# Mutants of a Minibinder for an Acetyltransferase Domain: Worked Problems

The target is an acetyltransferase domain containing protein, and the binder is a 90-residue minibinder.

Target sequence: MEKVLTFRPVTVAEVFGAPDADTLISEYMAESGNPFLPQKPNVEYYRKAEESGAFHVIGAFSGERLVGFGSFVLTVIPHYSTVTASVESVFLLKEFRRGAAGFRLINAISQAAKDAGASGIYWGCRSGSRLETLFERVPRFTRMNTVFYEALA

Starting binder sequence: PPLEVKSFMIEEEDDDEPYYTVYILLVGPNVPNVVLILSGTDEEKILKVRDKAIELISGVTSWEEAVEILEENEEELKEVLGEGFFFIID

Predicted starting complex, target first:
């Protein structure tokens, strides 16, 4: 039978304190991290951003086990006088990616951003990824920009 | 007016095993788009279920109508799918 995931808001402390946190974070960083940067997340920065209300995390659970997460930052764009969300991470452990799990996580992140007051949400993904194909083929997503990275030292 | 029905398939980059995921969409005003996700390792069965589902929801004028039809036929569609994942987005 299919494994049913549930999705709910979680704190930074819950993610890093989960029983499998080391595995979860290291697999995320290995797969999604910028290869030009150290793989050392700044937990205190995330915690402070969370306390201010700017940073939000959605956990994906198989039973009580945290098996994935998504996160976003809220910003006010003064030029447009709006609150938007920018997605920081979207991740599921490999064994939990079959079926609708990824799309359901995306929907949960969108809903959480809407609940937090965002009128729009920016998604990033690696070029050529499964996620890019999804964003290009599902009409509610609009390709807006291309992002380039420049190392400065 | 009837909603447009679209679909696409993604082949997963698994280690030794191809894994196919089909998304079925409704396009129109004020709809979430993806209404059904199918996946599994048997491409032929996945595509058969895709075609049957598209036929069933062709002509619907609302999201709720499509969901209702898919839910009414879920057992039959899952029988064709065999081993696989069948998820209606409501």
């Amino acid at each position: 039978m299919e494994k049913v995931l549930t999705f709910r808001p979680v704190t930074v402390a819950e993610v890093f304190g989960a029983p499998d946190a080391d595995t979860l974070i290291s697999e995320y960083m290995a797969e999604s991290g910028n290869p030009f940067l150290p793989q050392k997340p700044n937990v205190e920065y995330y915690r402070k951003a969370e306390e201010s209300g700017a940073f939000h995390v959605i956990g994906a659970f198989s039973g009580e086990r945290l098996v994935g997460f998504g996160s976003f930052v809220l910003t006010v764009i003064p030029h447009y006088s709006t609150v938007t969300a920018s997605v920081e991470s979207v991740f599921l452990l490999k064994e939990f990616r079959r079926g609708a799990a990824g799309f359901r996580l995306i929907n949960a992140i969108s809903q959480a951003a809407k609940d937090a007051g965002a009128s729009g949400i920016y998604w990033g993904c690696r070029s050529g990824s499964r996620l890019e194909t999804l964003f290009e083929r599902v009409p509610r997503f609009t390709r807006m920009n291309t992002v380039f990275y420049e190392a400065l030292a | 007016p009837p909603l447009e029905v679209k679909s696409f398939m993604i082949e997963e980059e698994d280690d030794d095993e191809p894994y196919y995921t089909v998304y079925i969409l409704l396009v129109g005003p004020n709809v979430p788009n993806v209404v059904l996700i199918l996946s599994g390792t048997d491409e032929e069965k996945i595509l058969k279920v895709r075609d049957k589902a598209i036929e069933l929801i062709s002509g619907v004028t609302s999201w709720e109508e499509a969901v209702e039809i898919l839910e009414e036929n879920e057992e039959e569609l899952k029988e064709v799918l065999g081993e696989g994942f069948f998820f209606i987005i409501d």

The structures and binding effects described here are computed predictions; none has been measured.

## Strand 2, facing R98 and G99

Problem: Binder Y19 sits on strand 2. Sort Y19->M into one of three bins: stronger binder, weaker binder, or no change.

Solution: Weaker binder, by prediction. In the starting design, Y19 lies against target R98, and its side chain hydrogen-bonds to the backbone of target G99. The model of the mutant doesn't place M19 reliably, so its new contacts can't be read. Methionine is nonpolar and has neither an aromatic ring nor a hydroxyl, and losing one or both may explain the drop. Y19 stays.

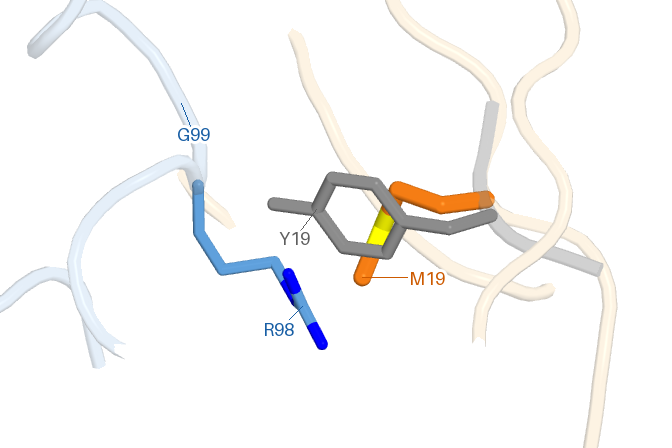
Close-up of Y19->M with target residues R98 and G99; the old side chain is gray, the new one orange and the target's residues blue. Each close-up shows one of several predicted models, with close polar atoms joined by dashes; the description keeps to bonds found in a majority of the models.

## The residue 33 loop and strand 4

Problem: Binder N33 is in a loop and F85 is on strand 4. What happens to binding in the N33->D + F85->D mutant?

Solution: It likely goes up, according to the model. N33 touches target V138 and P139 and hydrogen-bonds to the backbone of target R140. D33 keeps V138 and forms a salt bridge with R140. F85 rests on target E2 and G99, whereas D85 contacts M1 and E2 and hydrogen-bonds to their backbone. A backbone hydrogen bond from binder P32 to R140 is lost. An acid beside R140 is a plausible gain, but the two swaps came together, so neither can claim the credit. Both are carried forward.

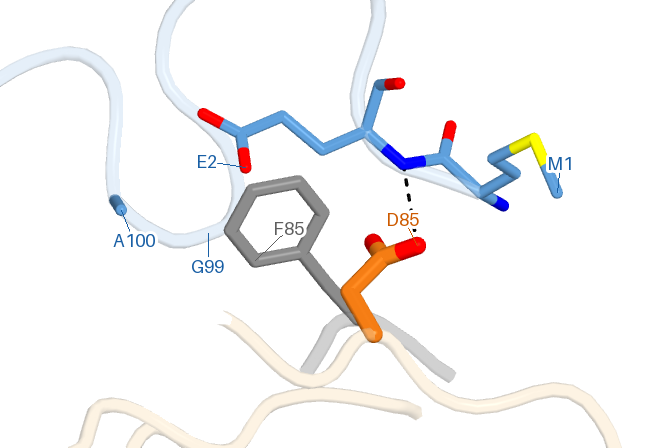
Close-up of F85->D with target residues M1, E2, G99 and A100.

Problem: Three swaps go into the best design so far: E12->D on strand 1, D33->E in the loop and S39->L on strand 3. What's the binding outcome of E12->D + D33->E + S39->L?

Solution: A predicted reduction. The direct contacts look healthy. D12 keeps the salt bridge to target R130, E33 keeps the one to R140 and adds P139, and L39 now covers R98 and G99, where S39 made only slight contact with G99. Elsewhere, binder D15 loses its salt bridge to target K94, and Y19 loses its hydrogen bond to G99. Those losses may outweigh the gains, but the mutant can't say which swap is responsible. None is kept.

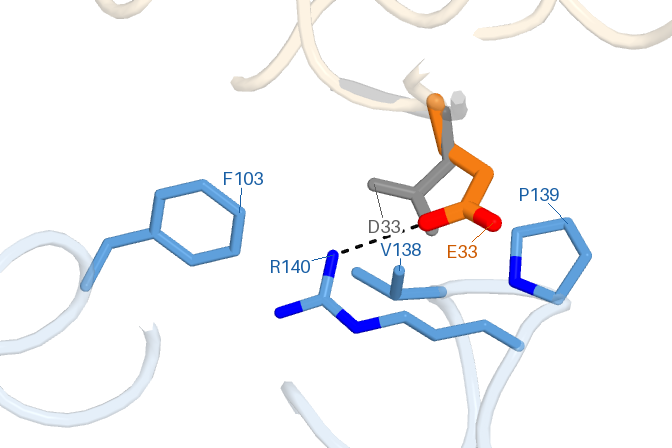
Close-up of D33->E with target residues F103, V138, P139 and R140.

## Strand 1, facing R130

Problem: This mutant changes E12 on strand 1, Y23 on strand 2 and F87 on strand 4. Does E12->R + Y23->Q + F87->I hurt the binder's binding?

Solution: Yes, it is predicted to hurt binding badly. Before the swaps, E12 pairs with target R130, Y23 hydrogen-bonds to R130 and rests on L134, and F87 lies on A100 and R104. The mutant's predicted complex is too uncertain for its new contacts to be trusted. Placing a positive R12 near a positive R130 could contribute, as could losing two aromatic rings, but nothing here separates the three. The best design so far is unchanged.

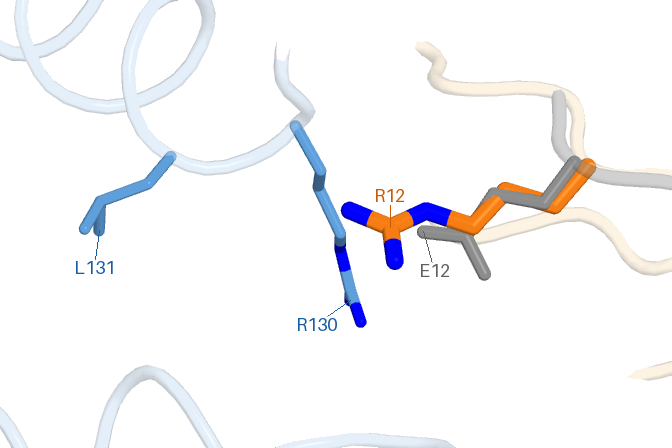
Close-up of E12->R, the mutant laid onto the earlier design's pose, with target residues R130 and L131.

Problem: Now E12 changes alone. True or false: relative to the best design so far, E12->D would favor binding to the target.

Solution: False; binding is predicted to be essentially unaffected. D12 still touches target R130 and still forms the salt bridge. Aspartate is one carbon shorter than glutamate but carries the same negative charge, which probably explains why so little moves. It also makes E12->D an unlikely culprit in the earlier mutant that paired it with changes at 33 and 39. E12 remains for now.

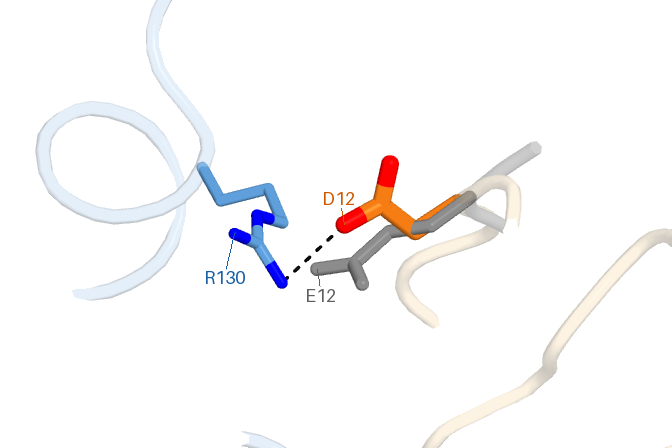
Close-up of E12->D with target residue R130.

## The loop again, then back to strand 2

Problem: Binder D33, in the loop, is cut back to a small nonpolar side chain. Would ordering D33->A give me a better binder than I have now?

Solution: No, a worse binder is expected. D33 touches target V138 and R140 and forms a salt bridge with R140. A33 reaches only P139, and binder F8 also loses its contact with target L134. This is a single swap, so the drop belongs to it. The likely reason is that alanine has no charge to offer R140. D33 stays.

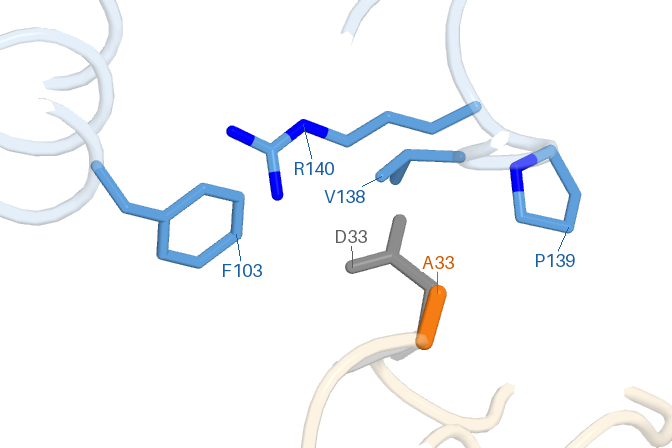
Close-up of D33->A with target residues F103, V138, P139 and R140.

Problem: Strand 2 position 19 gets a long, positively charged side chain. Sort Y19->R into one of three bins: stronger binder, weaker binder, or no change.

Solution: Weaker binder, by prediction. Y19 lies on target R98 and hydrogen-bonds to the backbone of G99. R19 still touches R98, but it brings a like charge close and loses the hydrogen bond. Nearby, binder F87 trades its contact with R104 for one with G99. Repulsion between two positive side chains is the probable reason. Y19 is retained.

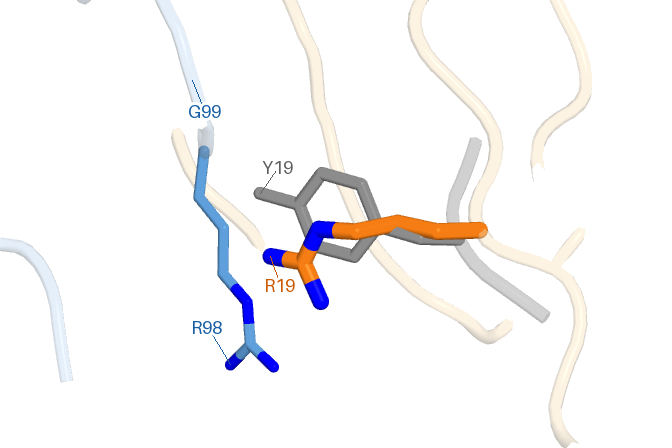
Close-up of Y19->R with target residues R98 and G99.

## Strand 4 near the target's first residues

Problem: This mutant joins E17->D on strand 2, D85->T on strand 4 and I89->V in the loop after strand 4. What happens to binding in the E17->D + D85->T + I89->V mutant?

Solution: It likely stays put, as modelled. E17 has no lasting contact with the target, while D17 forms a salt bridge with R98. D85 hydrogen-bonds to the backbone of target M1 and E2; T85 hydrogen-bonds to E2 and touches G99 as well. V89 keeps I89's contact with F103. Meanwhile D15 loses its salt bridge to K94. Gaining one salt bridge and losing another may roughly cancel. None of the three is carried forward.

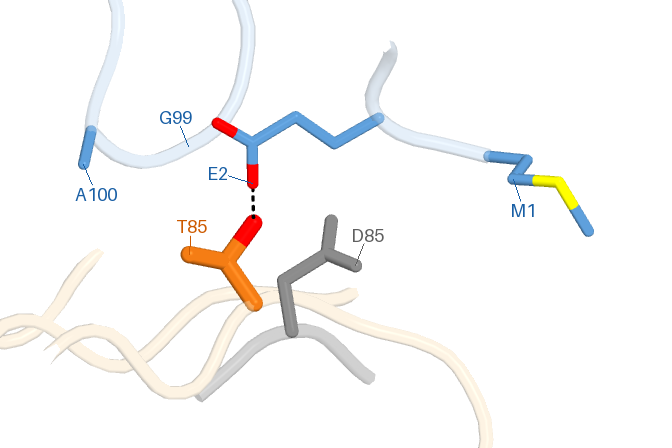
Close-up of D85->T with target residues M1, E2, G99 and A100.

## The arginine-rich face, strands 1 and 2

Problem: E12->R returns with different partners: V27->A on strand 2 and E83->H in a loop. What's the binding outcome of E12->R + V27->A + E83->H?

Solution: No meaningful shift is predicted. R12 gives up the salt bridge to target R130 and sits near it with a like charge, but its side chain hydrogen-bonds to the backbone of R97, which may compensate. V27 and E83 make only slight contact with P139 and M1, and their replacements make none that lasts. So E12->R isn't ruinous in every setting, and the collapse seen with Y23->Q and F87->I can't simply be pinned on it. E12 stays.

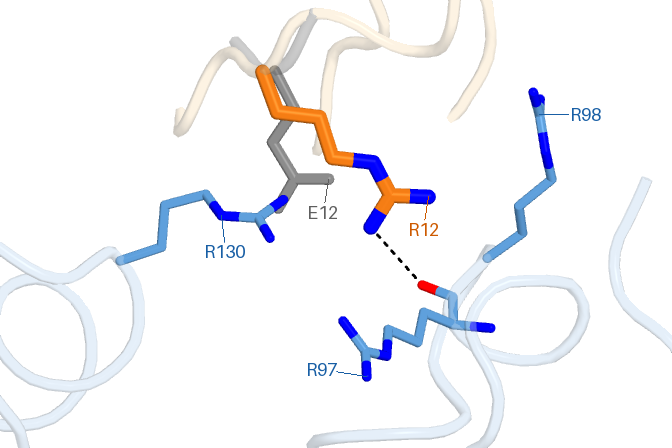
Close-up of E12->R with target residues R97, R98 and R130.

Problem: Three strand 2 positions change at once, two of them to the largest aromatic side chain. Does E17->W + Y19->W + Y23->L hurt the binder's binding?

Solution: Yes, the model expects it to hurt binding. W17 gains contact with target R98, and W19 keeps it but loses the hydrogen bond to G99. L23 loses Y23's hydrogen bond to R130 and only grazes L134. F8 picks up T133, while D15 loses its salt bridge to K94. The added nonpolar surface apparently doesn't repay the lost polar contacts, though the three swaps can't be separated. All are dropped.

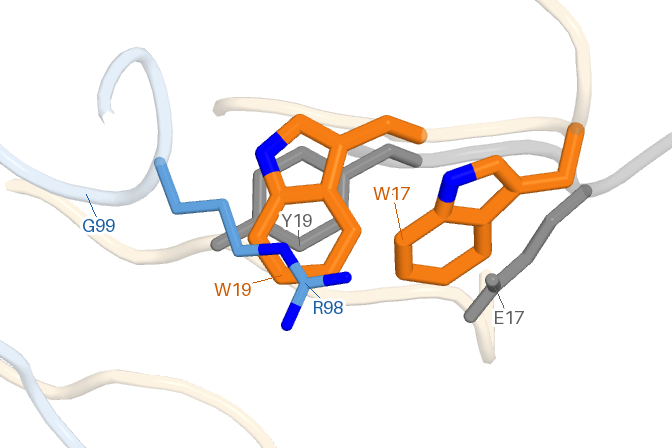
Close-up of Y19->W and E17->W with target residues R98 and G99.

## Strand 4, facing A100 and R104

Problem: The acid at strand 4 position 85 is lengthened by one carbon. True or false: relative to the best design so far, D85->E would favor binding to the target.

Solution: False; binding is predicted to be unaffected. D85 hydrogen-bonds to the backbone of target M1 and E2, while E85 bonds to the backbone of A100 instead. Binder T21 gains contact with G99, and Y19 loses its hydrogen bond there. The charge is the same and one set of polar contacts replaces another, so a near tie is plausible. D85 stays.

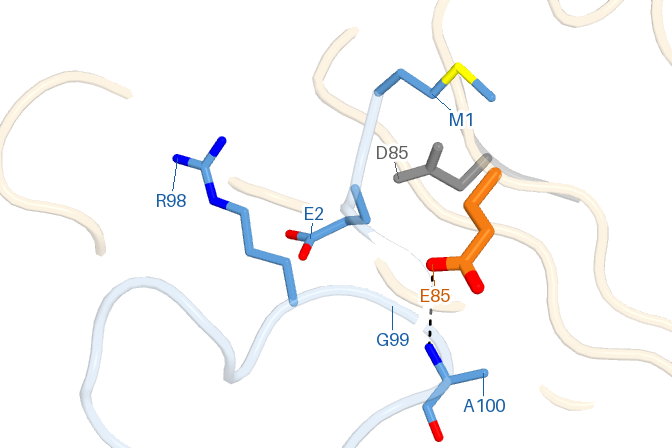
Close-up of D85->E with target residues M1, E2, R98, G99 and A100.

Problem: Binder F87, also on strand 4, goes from a large aromatic ring to a small acid. Would ordering F87->D give me a better binder than I have now?

Solution: Yes, a better binder is predicted. F87 lies on target A100 and R104. D87 still touches A100, hydrogen-bonds to its backbone and forms a salt bridge with R104. The backbone of neighboring I88 also gains a hydrogen bond to R104. This swap was made alone, so the gain is its own, and a negative charge beside a positive R104 is the likely reason. D87 is carried forward.

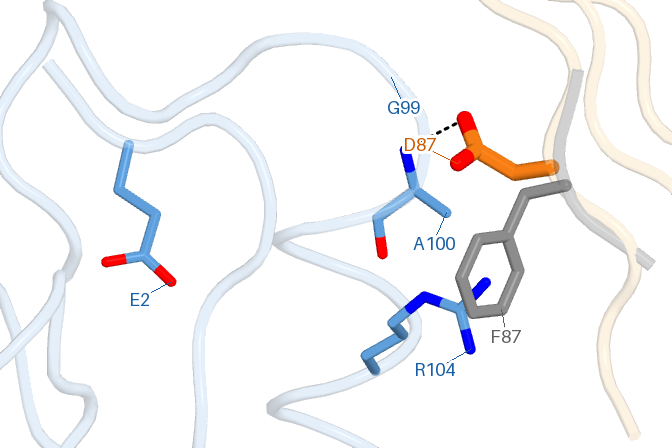
Close-up of F87->D with target residues E2, G99, A100 and R104.

Problem: E12->D comes back, joined by Y19->F on strand 2 and D90->N at the binder's last residue. Sort E12->D + Y19->F + D90->N into one of three bins: stronger binder, weaker binder, or no change.

Solution: Stronger binder, by prediction. D12 again keeps its salt bridge to target R130. F19 stays against R98 but, lacking a hydroxyl, gives up the hydrogen bond to G99. Residue 90 makes no lasting contact in either form. I37 gains G99 and D85 gains R98, while L25 loses P139. E12->D alone was neutral earlier, so Y19->F may matter most, but that isn't isolated. All three are carried forward.

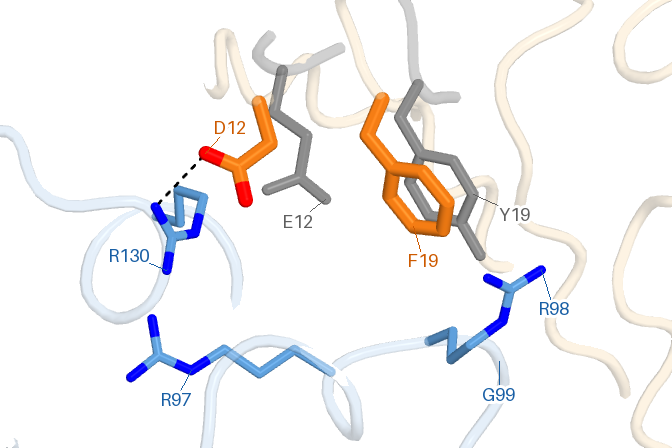
Close-up of Y19->F and E12->D with target residues R97, R98, G99 and R130.

Problem: An aromatic ring returns to position 87, alongside S7->V on strand 1 and E83->A in a loop. What happens to binding in the S7->V + E83->A + D87->W mutant?

Solution: It likely goes down, and by a large margin in the prediction. W87 covers more of the target than D87 did, touching E2, V4, A100 and R104, but loses the hydrogen bond to the backbone of A100. Elsewhere, D33 loses contact with R140, D85 with R98, and the I88 backbone its hydrogen bond to R104. S7 and E83 made only slight contacts to begin with. The bulky, uncharged W87 is the leading suspect, though not a proven one. D87 stays, as do S7 and E83.

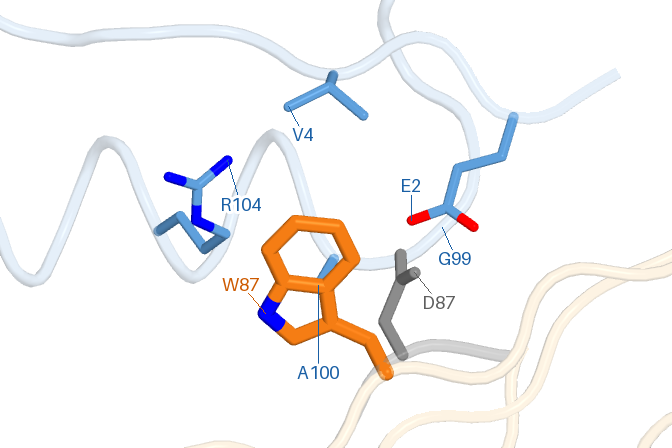
Close-up of D87->W with target residues E2, V4, G99, A100 and R104.

## The nonpolar patch around L134 and V138

Problem: F8 on strand 1 gains a hydroxyl, F19 on strand 2 shrinks to serine, and L25 on strand 2 grows to tryptophan. What's the binding outcome of F8->Y + F19->S + L25->W?

Solution: A large predicted reduction. F8 touches target L134, R137 and V138; Y8 keeps only R137 and adds T133. S19 loses touch with R98 altogether. W25 moves from V138 to R137 and P139. D87 gains a salt bridge to R104, and I37 loses G99. Less nonpolar contact with L134 and V138 probably costs more than the salt bridge returns, but the swaps can't be told apart. None is kept.

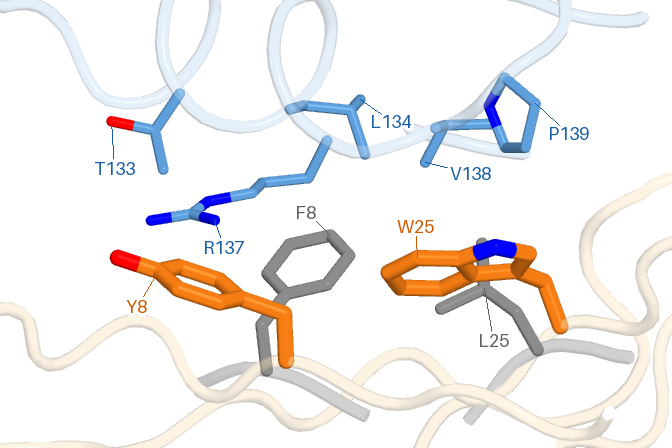
Close-up of F8->Y and L25->W with target residues T133, L134, R137, V138 and P139.

Problem: Binder P32, next to D33 in the loop, becomes a small polar residue. Does P32->S hurt the binder's binding?

Solution: Yes, it is predicted to hurt binding. P32 has no lasting contact with the target in the best design so far, while S32 touches P139, and L25 gains P139 too. Against that, D33 loses V138 and I37 loses G99. Those losses may play a part, but the contacts don't fully explain the result. As a single swap, the drop is its own, and P32 stays.

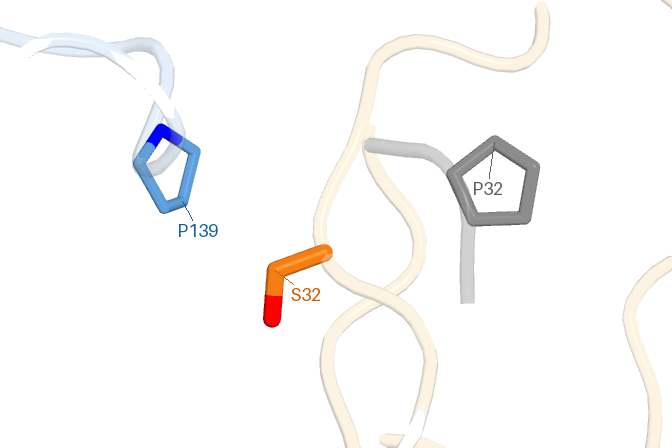
Close-up of P32->S, the old binder laid onto the new pose, with target residue P139.

Problem: I69, on the binder's helix 2, loses one carbon. True or false: relative to the best design so far, I69->V would favor binding to the target.

Solution: False; binding is predicted to be unaffected. Neither I69 nor V69 has a lasting contact with the target, and the two side chains are alike in polarity and close in size. A small change away from the interface would be expected to do little. I69 stays.

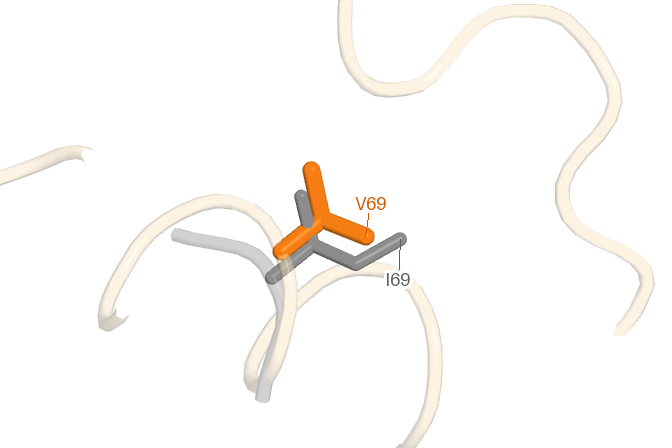
Close-up of I69->V; no target residue is close enough to be drawn.

Problem: I10 on strand 1 becomes an acid, and V34 in the loop becomes a large aromatic. Would ordering I10->E + V34->F give me a better binder than I have now?

Solution: No, a much worse binder is predicted. I10 touches target R130 and T133; E10 forms a salt bridge with R130 but loses T133. F34 keeps F103 and V138 and adds L134. P32 gains P139 and D87 gains R104, yet F8 loses both L134 and V138, and L25 loses V138. The loss of nonpolar contact around those two residues is a plausible cause, though the pair leaves the blame shared. Both swaps are dropped.

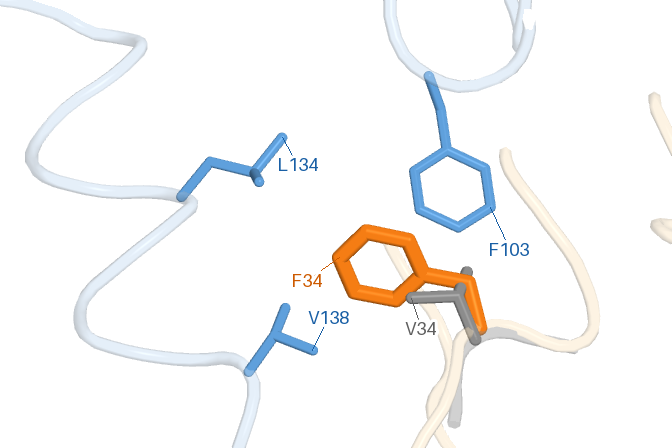
Close-up of V34->F with target residues F103, L134 and V138.

## The whole interface

The best design overall is the one that carries E12->D, Y19->F, N33->D, F85->D, F87->D and D90->N. It is predicted to bind far better than the starting design, and its modelled interface is a confident one.

Best binder sequence: PPLEVKSFMIEDEDDDEPFYTVYILLVGPNVPDVVLILSGTDEEKILKVRDKAIELISGVTSWEEAVEILEENEEELKEVLGEGDFDIIN

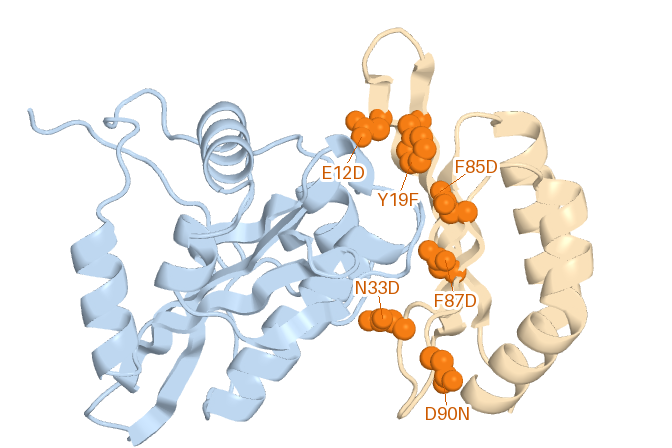
The whole final complex, with the target in pale blue, the binder in pale orange and the side chains that differ from the start as orange spheres.

## What this target wants from a binder

The target surface mixes positive charge (K94, R98, R104, R130, R140) with a nonpolar patch (F103, L134, V138, P139), and the predictions favor a binder that answers both.

For the charged part, they favor acids. D33 faces R140, and trimming it to alanine is predicted to weaken binding. D87 faces A100 and R104; replacing phenylalanine there gives the clearest single gain, and both mutants that put another nonpolar side chain at 87 fare far worse, though in company. D14 and D15 pair with K94 in the final model. Position 85 is more forgiving: aspartate, glutamate and, in a group, threonine come out about level. So is position 12, where aspartate matches glutamate and even arginine is tolerated in one group.

For position 19, against R98, they favor an aromatic ring. Methionine and arginine are each predicted to be worse alone. Phenylalanine appears in a winning group, which suggests the tyrosine hydroxyl is dispensable, and tryptophan appears in a losing one.

For the nonpolar patch, the safest reading is to keep F8, I10, L25, V34 and I37. Mutants that alter the first four are mostly predicted to do badly, but always in combination, and I37 was never changed. P32 is also worth keeping, although its contacts don't show why.

What to avoid, on these predictions, is positive charge at 19, loss of the acid at 33 and bulky nonpolar side chains at 87. More contact alone is a poor guide: W87 touches more of the target than D87, yet its mutant is predicted to be far worse.